Student: A tryptophan, the only one in the target, sits in a loop at the site we are looking at. The target is the chaperone modulatory protein CbpM from Thiomonas, with this sequence: MNAPSNANAAPLVGVVLEEQIDITVDQVCALCRVERTQIVHLVEEGVIDPMQPASAVAQWRFSGEALARARRAVRLQRELELNPAAAALVLDLLDEIAALREALRR

The binder is a nanobody, which starts as: QVQLQESGGGLVQPGGSLRLSCAASGFTSGFSVFSWVRQAPGEGREWVSSIFWSTGKAYYADSVKGRFTIARDNVKNTLYLLMDSLKSDDTAVYYCAREEPGGSDVPSSWGQGTQVTVSS

A model of the two together, with the target as the first chain:
């Protein structure tokens, strides 16, 4: 039985996206509105990693967390005209800022 | 056109080591993902490892992590698979493959394969 006591436990969007979802390269491309080569560039530079790599790029699968990170990277590239390596650096710095802010809230 | 030729296979005892080579020619600038794939007798092909030629970023199948290392040499245009702690389950024909980014569901070029046999 779904316990009524969990009525205050609404799923957070970020948490739901981090659960194991098998997202294909084509789905990432459609959701980010980019070509496959752009997603391969993000993997090459370490912005995202496939969950289950395979010899064929089309067989790569990504998590919801990787999709969210890909969306952020694509936005940075479009808005700031960053190449993939620069976008990776900016995202790493943003992660560090978020971690420091979280540490300060404790 | 891309040509791939594997070499370095052979007979080795369990726990032994081998280095496979894949001479690559005819590929041009742009992204290239190179892979090692193996096929044991009576089995389908099994992905082993991949590497981005430009950055050297590499991935491994769980069955070979910690035992195999993929590498490339930009000067010699050669892909390597360094295999340590070999087991009988590693017995297979090993192929190298190159994939064009944004292309089809299969690697665009394959070598002819090199036999690795692990037996006492």

What surrounds that tryptophan?

Tutor: Near the target's W60 is a helix carrying V40, V43 and E44, followed by a loop with D49, P50 and P53. Residues are numbered sequentially along each chain, without an antibody scheme, and every mutation is in the binder. The structures and binding effects are all computed rather than measured, so they may be mistaken.

Student: Does K57E improve binding, or is it a liability?

Tutor: It's predicted to be a serious liability. The binder's K57, in CDR2, forms a salt bridge with the target's D49, and with glutamate there the model finds no reliable complex. Two negative charges facing each other probably turn attraction into repulsion.

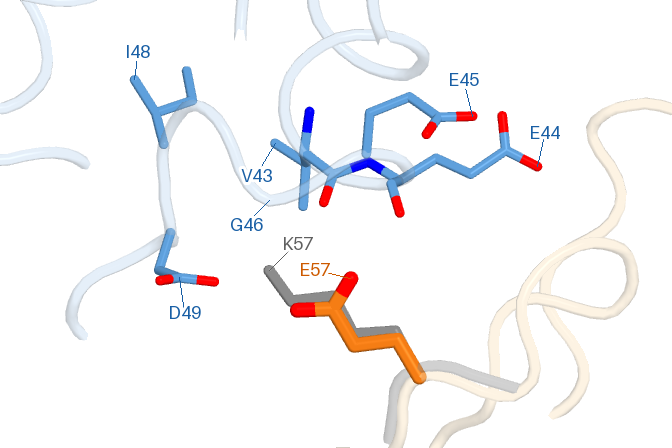
K57E near target E44, G46 and D49, with the old side chain gray, the new one orange and the target's residues blue. Each close-up shows one of several predicted models, with close polar atoms joined by dashes; a bond that most other predictions lack is treated as absent in the text.

Student: Should F52L with E99L be considered a gain-of-binding variant?

Tutor: No, it loses a great deal of predicted binding. F52 in CDR2 nestles against the target's V40, V43, E44 and W60. E99 in CDR3 touches target A56 and V57 and hydrogen-bonds to the V57 backbone. The double mutant has no convincing placement, and either change could be responsible.

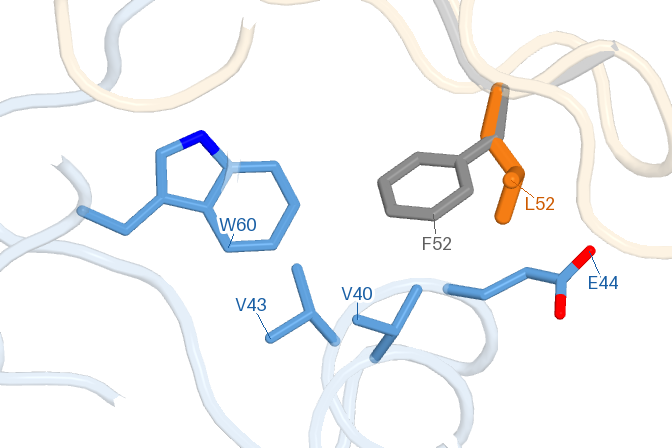
F52L beside target V40, V43, E44 and W60.

Student: Would a candidate with F52G and Y59S bind weaker than the best design so far, or stronger?

Tutor: Much weaker, the model predicts, with no settled binding mode. Y59 in CDR2 lies against target V43, P50 and P53 and hydrogen-bonds to D49. Removing two aromatic rings at once presumably hollows out the interface.

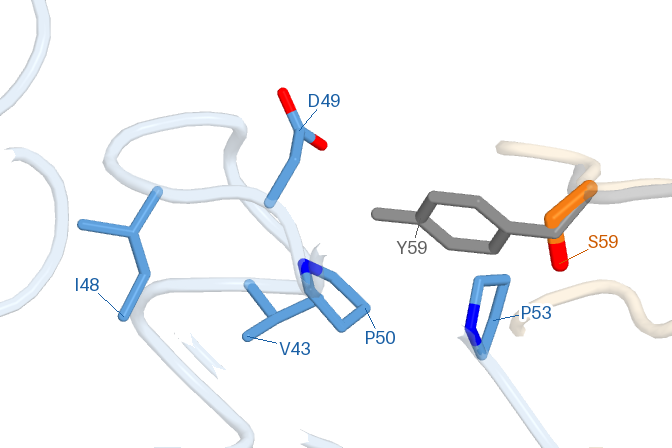
Y59S beside target V43, D49, P50 and P53.

Student: Does T55D compromise recognition of the target?

Tutor: Yes, predicted recognition is badly compromised. T55 in CDR2 rests on the target's E44, whereas the aspartate variant cannot be placed reliably. An acid next to that glutamate may be repelled, though losing threonine's shape could matter too.

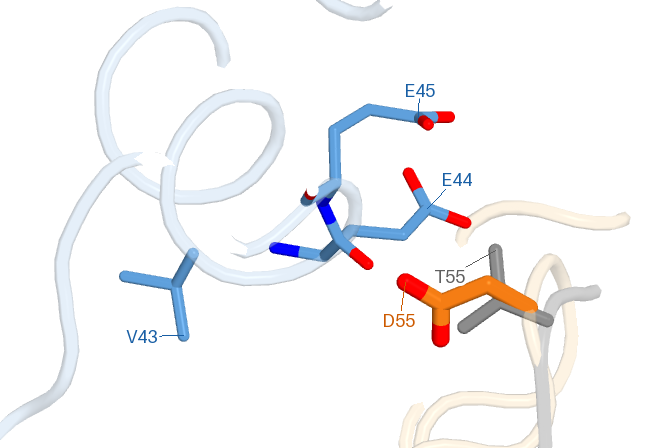
T55D near target V43, E44 and E45.

Student: Which direction does binding move with F52L and K57R?

Tutor: Sharply downward in the prediction, and no dependable complex emerges. Arginine keeps the positive charge that pairs with target D49, so the loss of the ring beside target W60 is the likelier cause, but this candidate cannot separate the two.

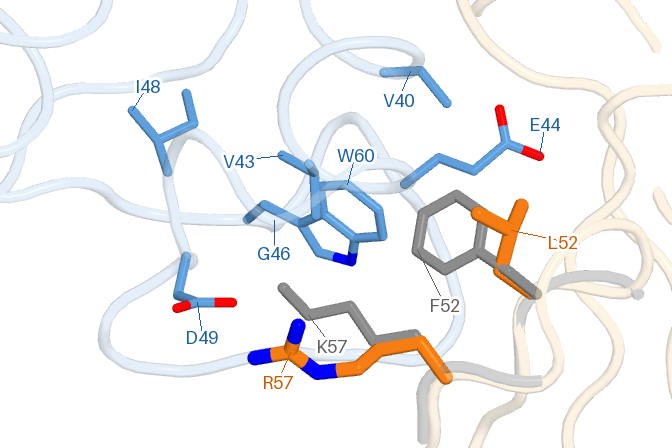
F52L and K57R with target V40, V43, E44, D49 and W60.

Student: Assess whether T55Y damages binding to the target.

Tutor: It does; modelled binding suffers greatly. Threonine's contact with target E44 gives way to an uncertain arrangement. Tyrosine is uncharged, so repulsion cannot explain everything at this position, and side-chain fit probably counts.

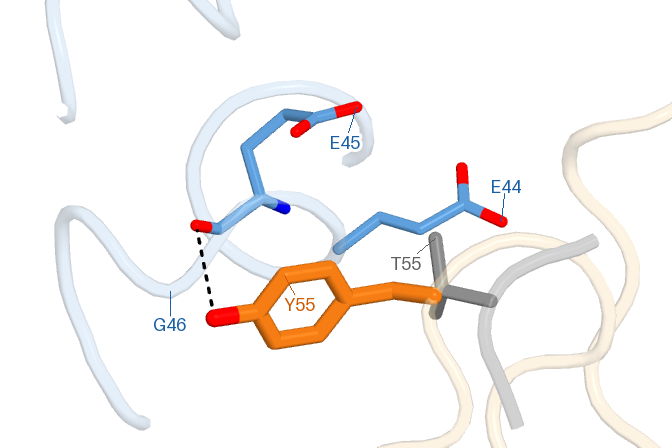
T55Y near target E44, E45 and G46.

Student: Is F52L on its own an improvement or a liability?

Tutor: A major predicted liability, enough by itself to leave the binder without a clear placement. Leucine is hydrophobic too, but it may lack the reach and flat face that let phenylalanine span target V40, V43, E44 and W60. This mutation could account for both earlier pairs that contain it.

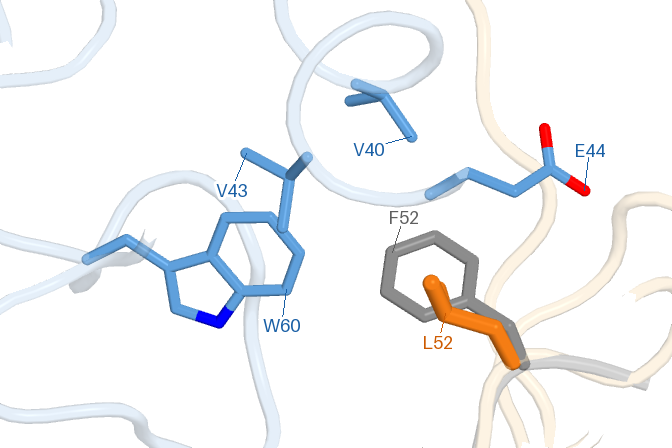
F52L among target V40, V43, E44 and W60.

Student: Does T55H count as a gain-of-binding variant?

Tutor: No, computed binding falls steeply, and nothing trustworthy replaces the contact with target E44. Aspartate, tyrosine and histidine differ widely yet fare alike, which suggests that threonine's compact, branched shape or its hydroxyl suits this spot. The starting sequence is still the best design so far.

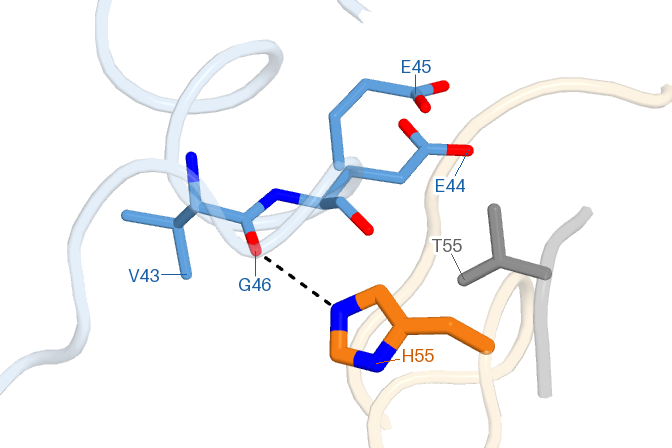
T55H near target V43, E44, E45 and G46.

Student: Would the F31L variant bind weaker or stronger?

Tutor: Stronger, according to the prediction. F31 in CDR1 touches the target's H41 and E44. Leucine keeps both and adds target T37 and V40, while the binder's P101 picks up target V57. A smaller, branched side chain seems to settle better along the helix than a rigid ring. F31L is carried forward.

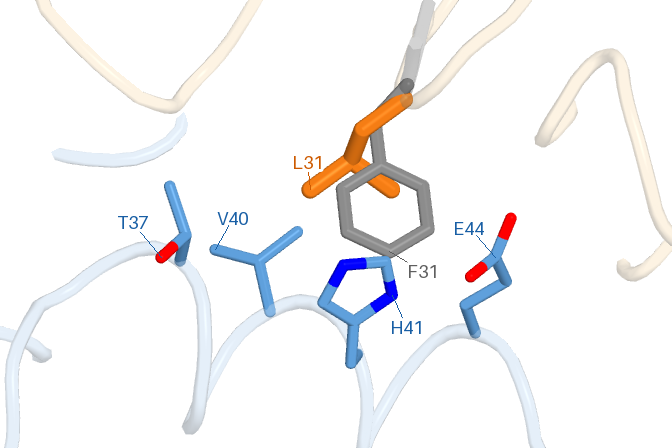
F31L against target T37, V40, H41 and E44.

Student: On that background, does F52N compromise recognition?

Tutor: Yes, severely in the model, which no longer settles on a complex. Asparagine is small and polar, probably a poor partner for the target valines and tryptophan that phenylalanine covers.

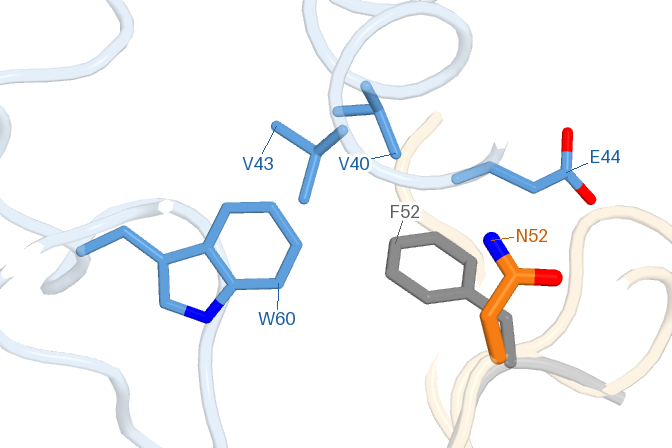
F52N beside target V40, V43, E44 and W60.

Student: Which way does binding move with V33L and P101I?

Tutor: Upward, as computed. V33 in CDR1 has no consistent contact, but the longer leucine reaches the target's W60. In CDR3, isoleucine keeps proline's contacts with target V40 and V57 and extends to R36 and T37. Both plausibly bury more nonpolar surface, though their shares are unknown. Both join F31L in the best design so far.

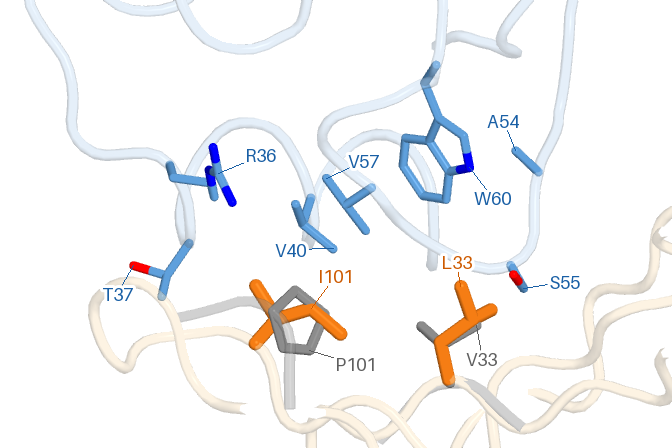
P101I and V33L with target R36, T37, V40, V57 and W60.

Student: Assess whether L31N with Y59G damages binding.

Tutor: It does; predicted binding suffers heavily, and the binder's position becomes uncertain. Asparagine puts a polar group where L31 lines the target helix, and glycine removes the side chain that meets target V43, D49, P50 and P53. Either loss might be enough.

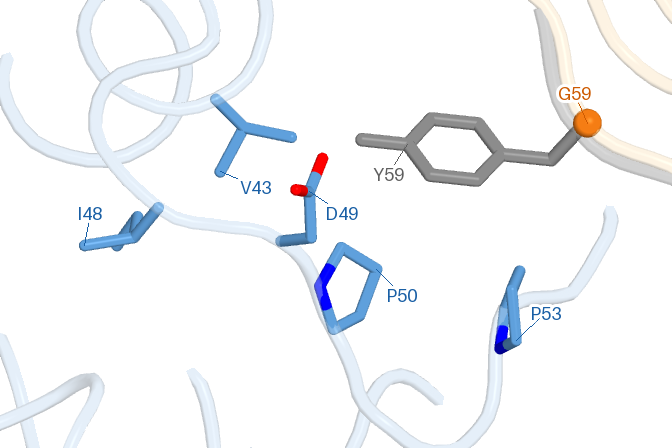
Y59G near target V43, D49, P50 and P53.

Student: Do F52Y, K57N and G102T together improve binding, or are they a liability?

Tutor: They're expected to be a large liability, with no credible docking. Tyrosine brings a hydroxyl to the mostly nonpolar patch by target W60. Asparagine gives up the charge of K57, which touches target G46 and pairs with D49. Threonine adds bulk where G102 in CDR3 only grazes target T37. The blame cannot be divided among them.

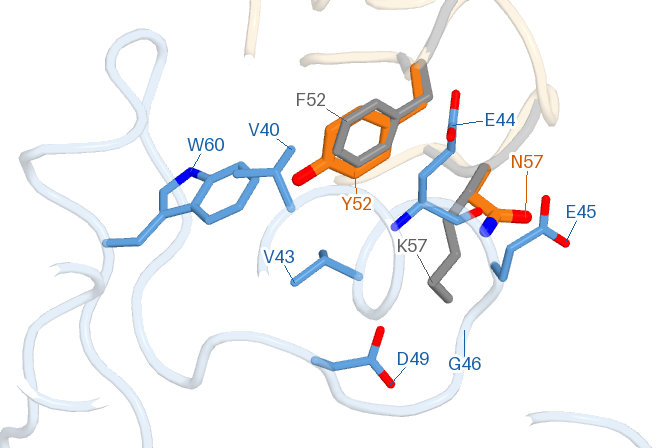
F52Y and K57N with target V40, V43, G46, D49 and W60.

Student: Should the candidate with K57R, G102D and G103P be considered a gain-of-binding variant?

Tutor: Yes, it gains predicted binding. R57 preserves the contact with target G46 and the salt bridge to D49, and D102 only brushes target R36 and T37. P103 now leans on target R36, where glycine has no lasting contact in the preceding design, and the binder's I101 backbone gains a hydrogen bond to that same arginine.

Elsewhere, the binder's E99 shifts its contact and hydrogen bond from target V57 to S55, which the binder's S35 stops touching. Proline may stiffen CDR3 in a useful shape, but no mutation is isolated here. All three are carried forward.

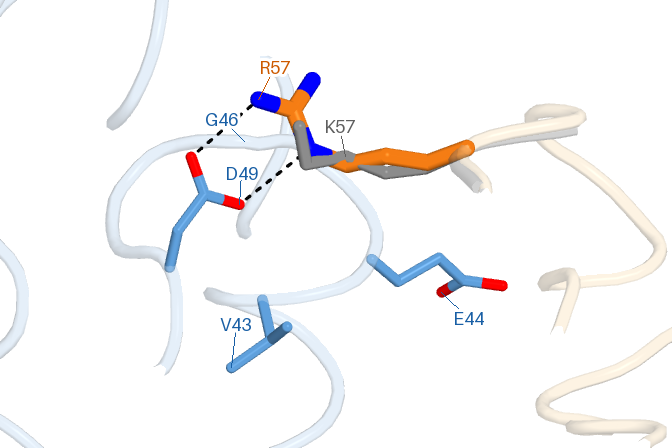
K57R near target V43, E44, G46 and D49.

Student: Would T55A, R57L and D102P bind weaker than the best design so far, or stronger?

Tutor: Far weaker, most likely, and the model offers no firm arrangement. In the current design T55 hydrogen-bonds to the backbone of target E44, and alanine has no hydroxyl. Leucine cannot form a salt bridge with target D49, and another proline may distort CDR3. Any of these could contribute.

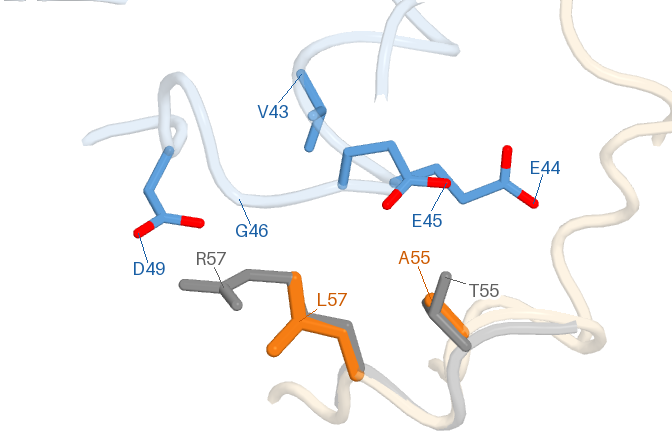
R57L and T55A with target E44, G46 and D49.

Student: Does S50D compromise recognition of the target?

Tutor: Yes, modelled recognition deteriorates greatly. S50 in CDR2 merely skims target A54, so its contacts don't explain why the variant has no reliable placement. Perhaps a larger, charged group is hard to accommodate so close to the target's loop.

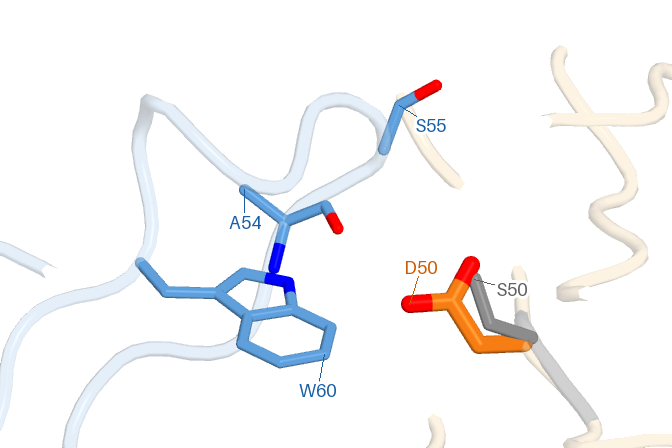
S50D near target A54, S55 and W60.

Student: Which direction does binding take with L31W, Y59H and P103A?

Tutor: Steeply downward in the prediction, although a complex still forms. W31 touches target T37 and H41 but loses V40 and E44. H59 keeps the hydrogen bond to target D49 and the contact with P53, but no longer lies against D49 or P50. A103 lets go of target R36.

The binder's I101 also loses its hydrogen bond to that arginine, while E99 returns from target S55 to V57 and the binder's S35 regains target S55. Poorer packing in several places is a reasonable reading.

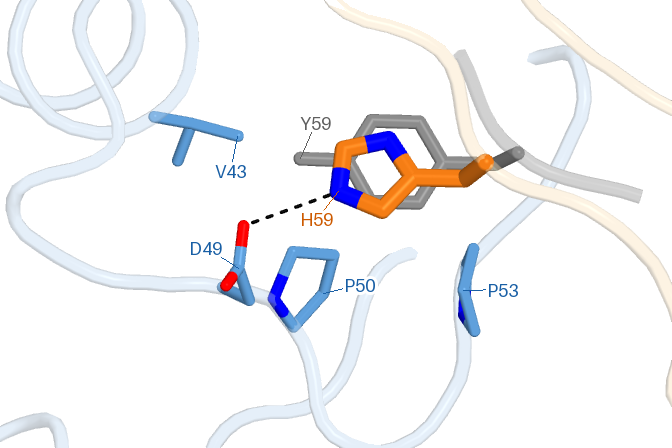
Y59H beside target V43, D49, P50 and P53.

Student: Assess whether F52L damages binding on the current background.

Tutor: It does; computed binding again suffers badly, with no well-defined complex. The improvements elsewhere apparently cannot make up for the ring that covers target V40, V43, E44 and W60.

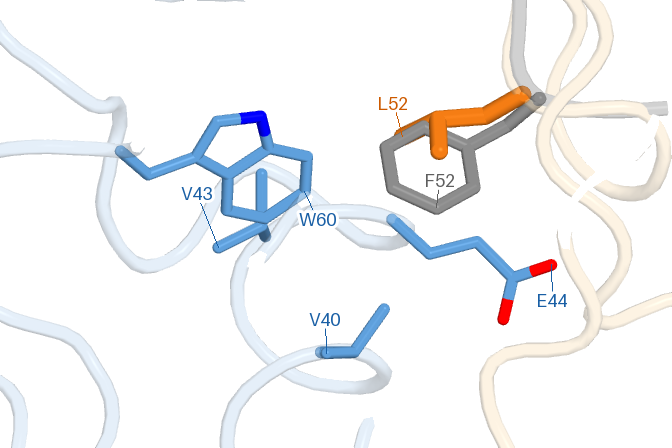
F52L with target V40, V43, E44 and W60.

Student: Does D102S improve binding, or is it a liability?

Tutor: Neither; it's predicted to be about neutral. Serine, like aspartate, makes only glancing contact with target R36 and T37. The binder's E99 trades target S55 for A56 and the V57 backbone, its S35 regains target S55, and its I101 loses the hydrogen bond to target R36. These shifts may balance out, and the negative charge seems dispensable. The design keeps D102.

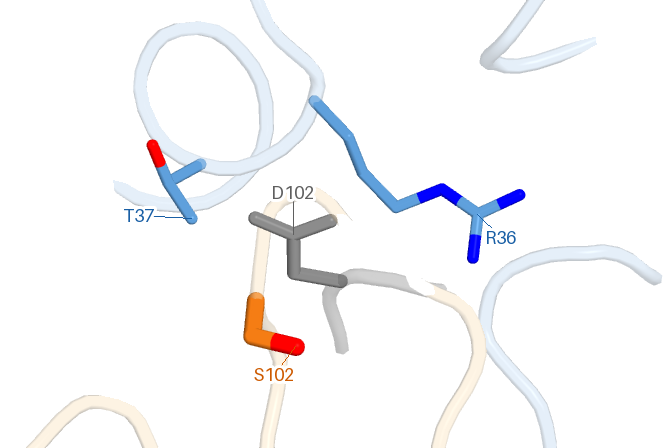
D102S near target R36 and T37.

Student: Which design comes out best overall?

Tutor: The one carrying F31L, V33L, K57R, P101I, G102D and G103P. It is predicted to bind far better than the start, and its interface is modelled with confidence. Its sequence is: QVQLQESGGGLVQPGGSLRLSCAASGFTSGLSLFSWVRQAPGEGREWVSSIFWSTGRAYYADSVKGRFTIARDNVKNTLYLLMDSLKSDDTAVYYCAREEIDPSDVPSSWGQGTQVTVSS

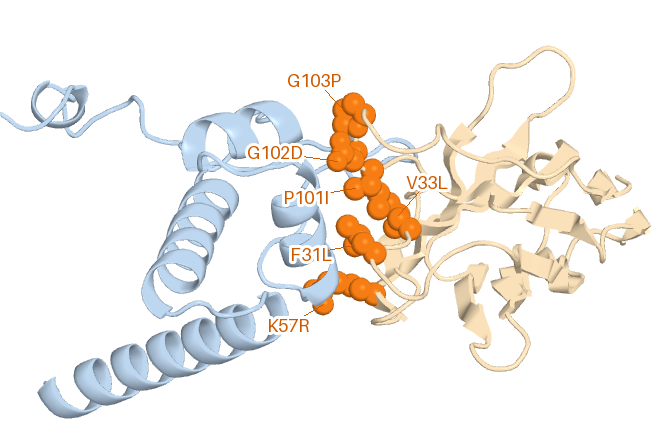
The whole final complex, with the target pale blue, the binder pale orange and the side chains that differ from the start as orange spheres.

Student: So what does this target want from a binder?

Tutor: The predictions favor an interface built around CDR2. That means phenylalanine at 52 over target V40, V43 and W60, threonine at 55 against target E44, and a positive charge at 57, lysine or arginine, facing target D49. Tyrosine at 59 appears to suit the target's loop prolines, although it is only ever changed alongside other residues. The binder's framework W47 also meets that loop and its S54 hydrogen-bonds to target E44, but neither is tested.

Around this core, they favor branched hydrophobic side chains: leucine at 31 along the target helix and, as a pair, leucine at 33 by target W60 with isoleucine at 101 by target V40. Proline at 103, against target R36, belongs to a favorable combination, while 102 accepts either aspartate or serine.

They argue against putting an acid at binder position 50, 55 or 57, against tyrosine or histidine at 55, and against giving up the phenylalanine at 52, even for a residue as hydrophobic as leucine.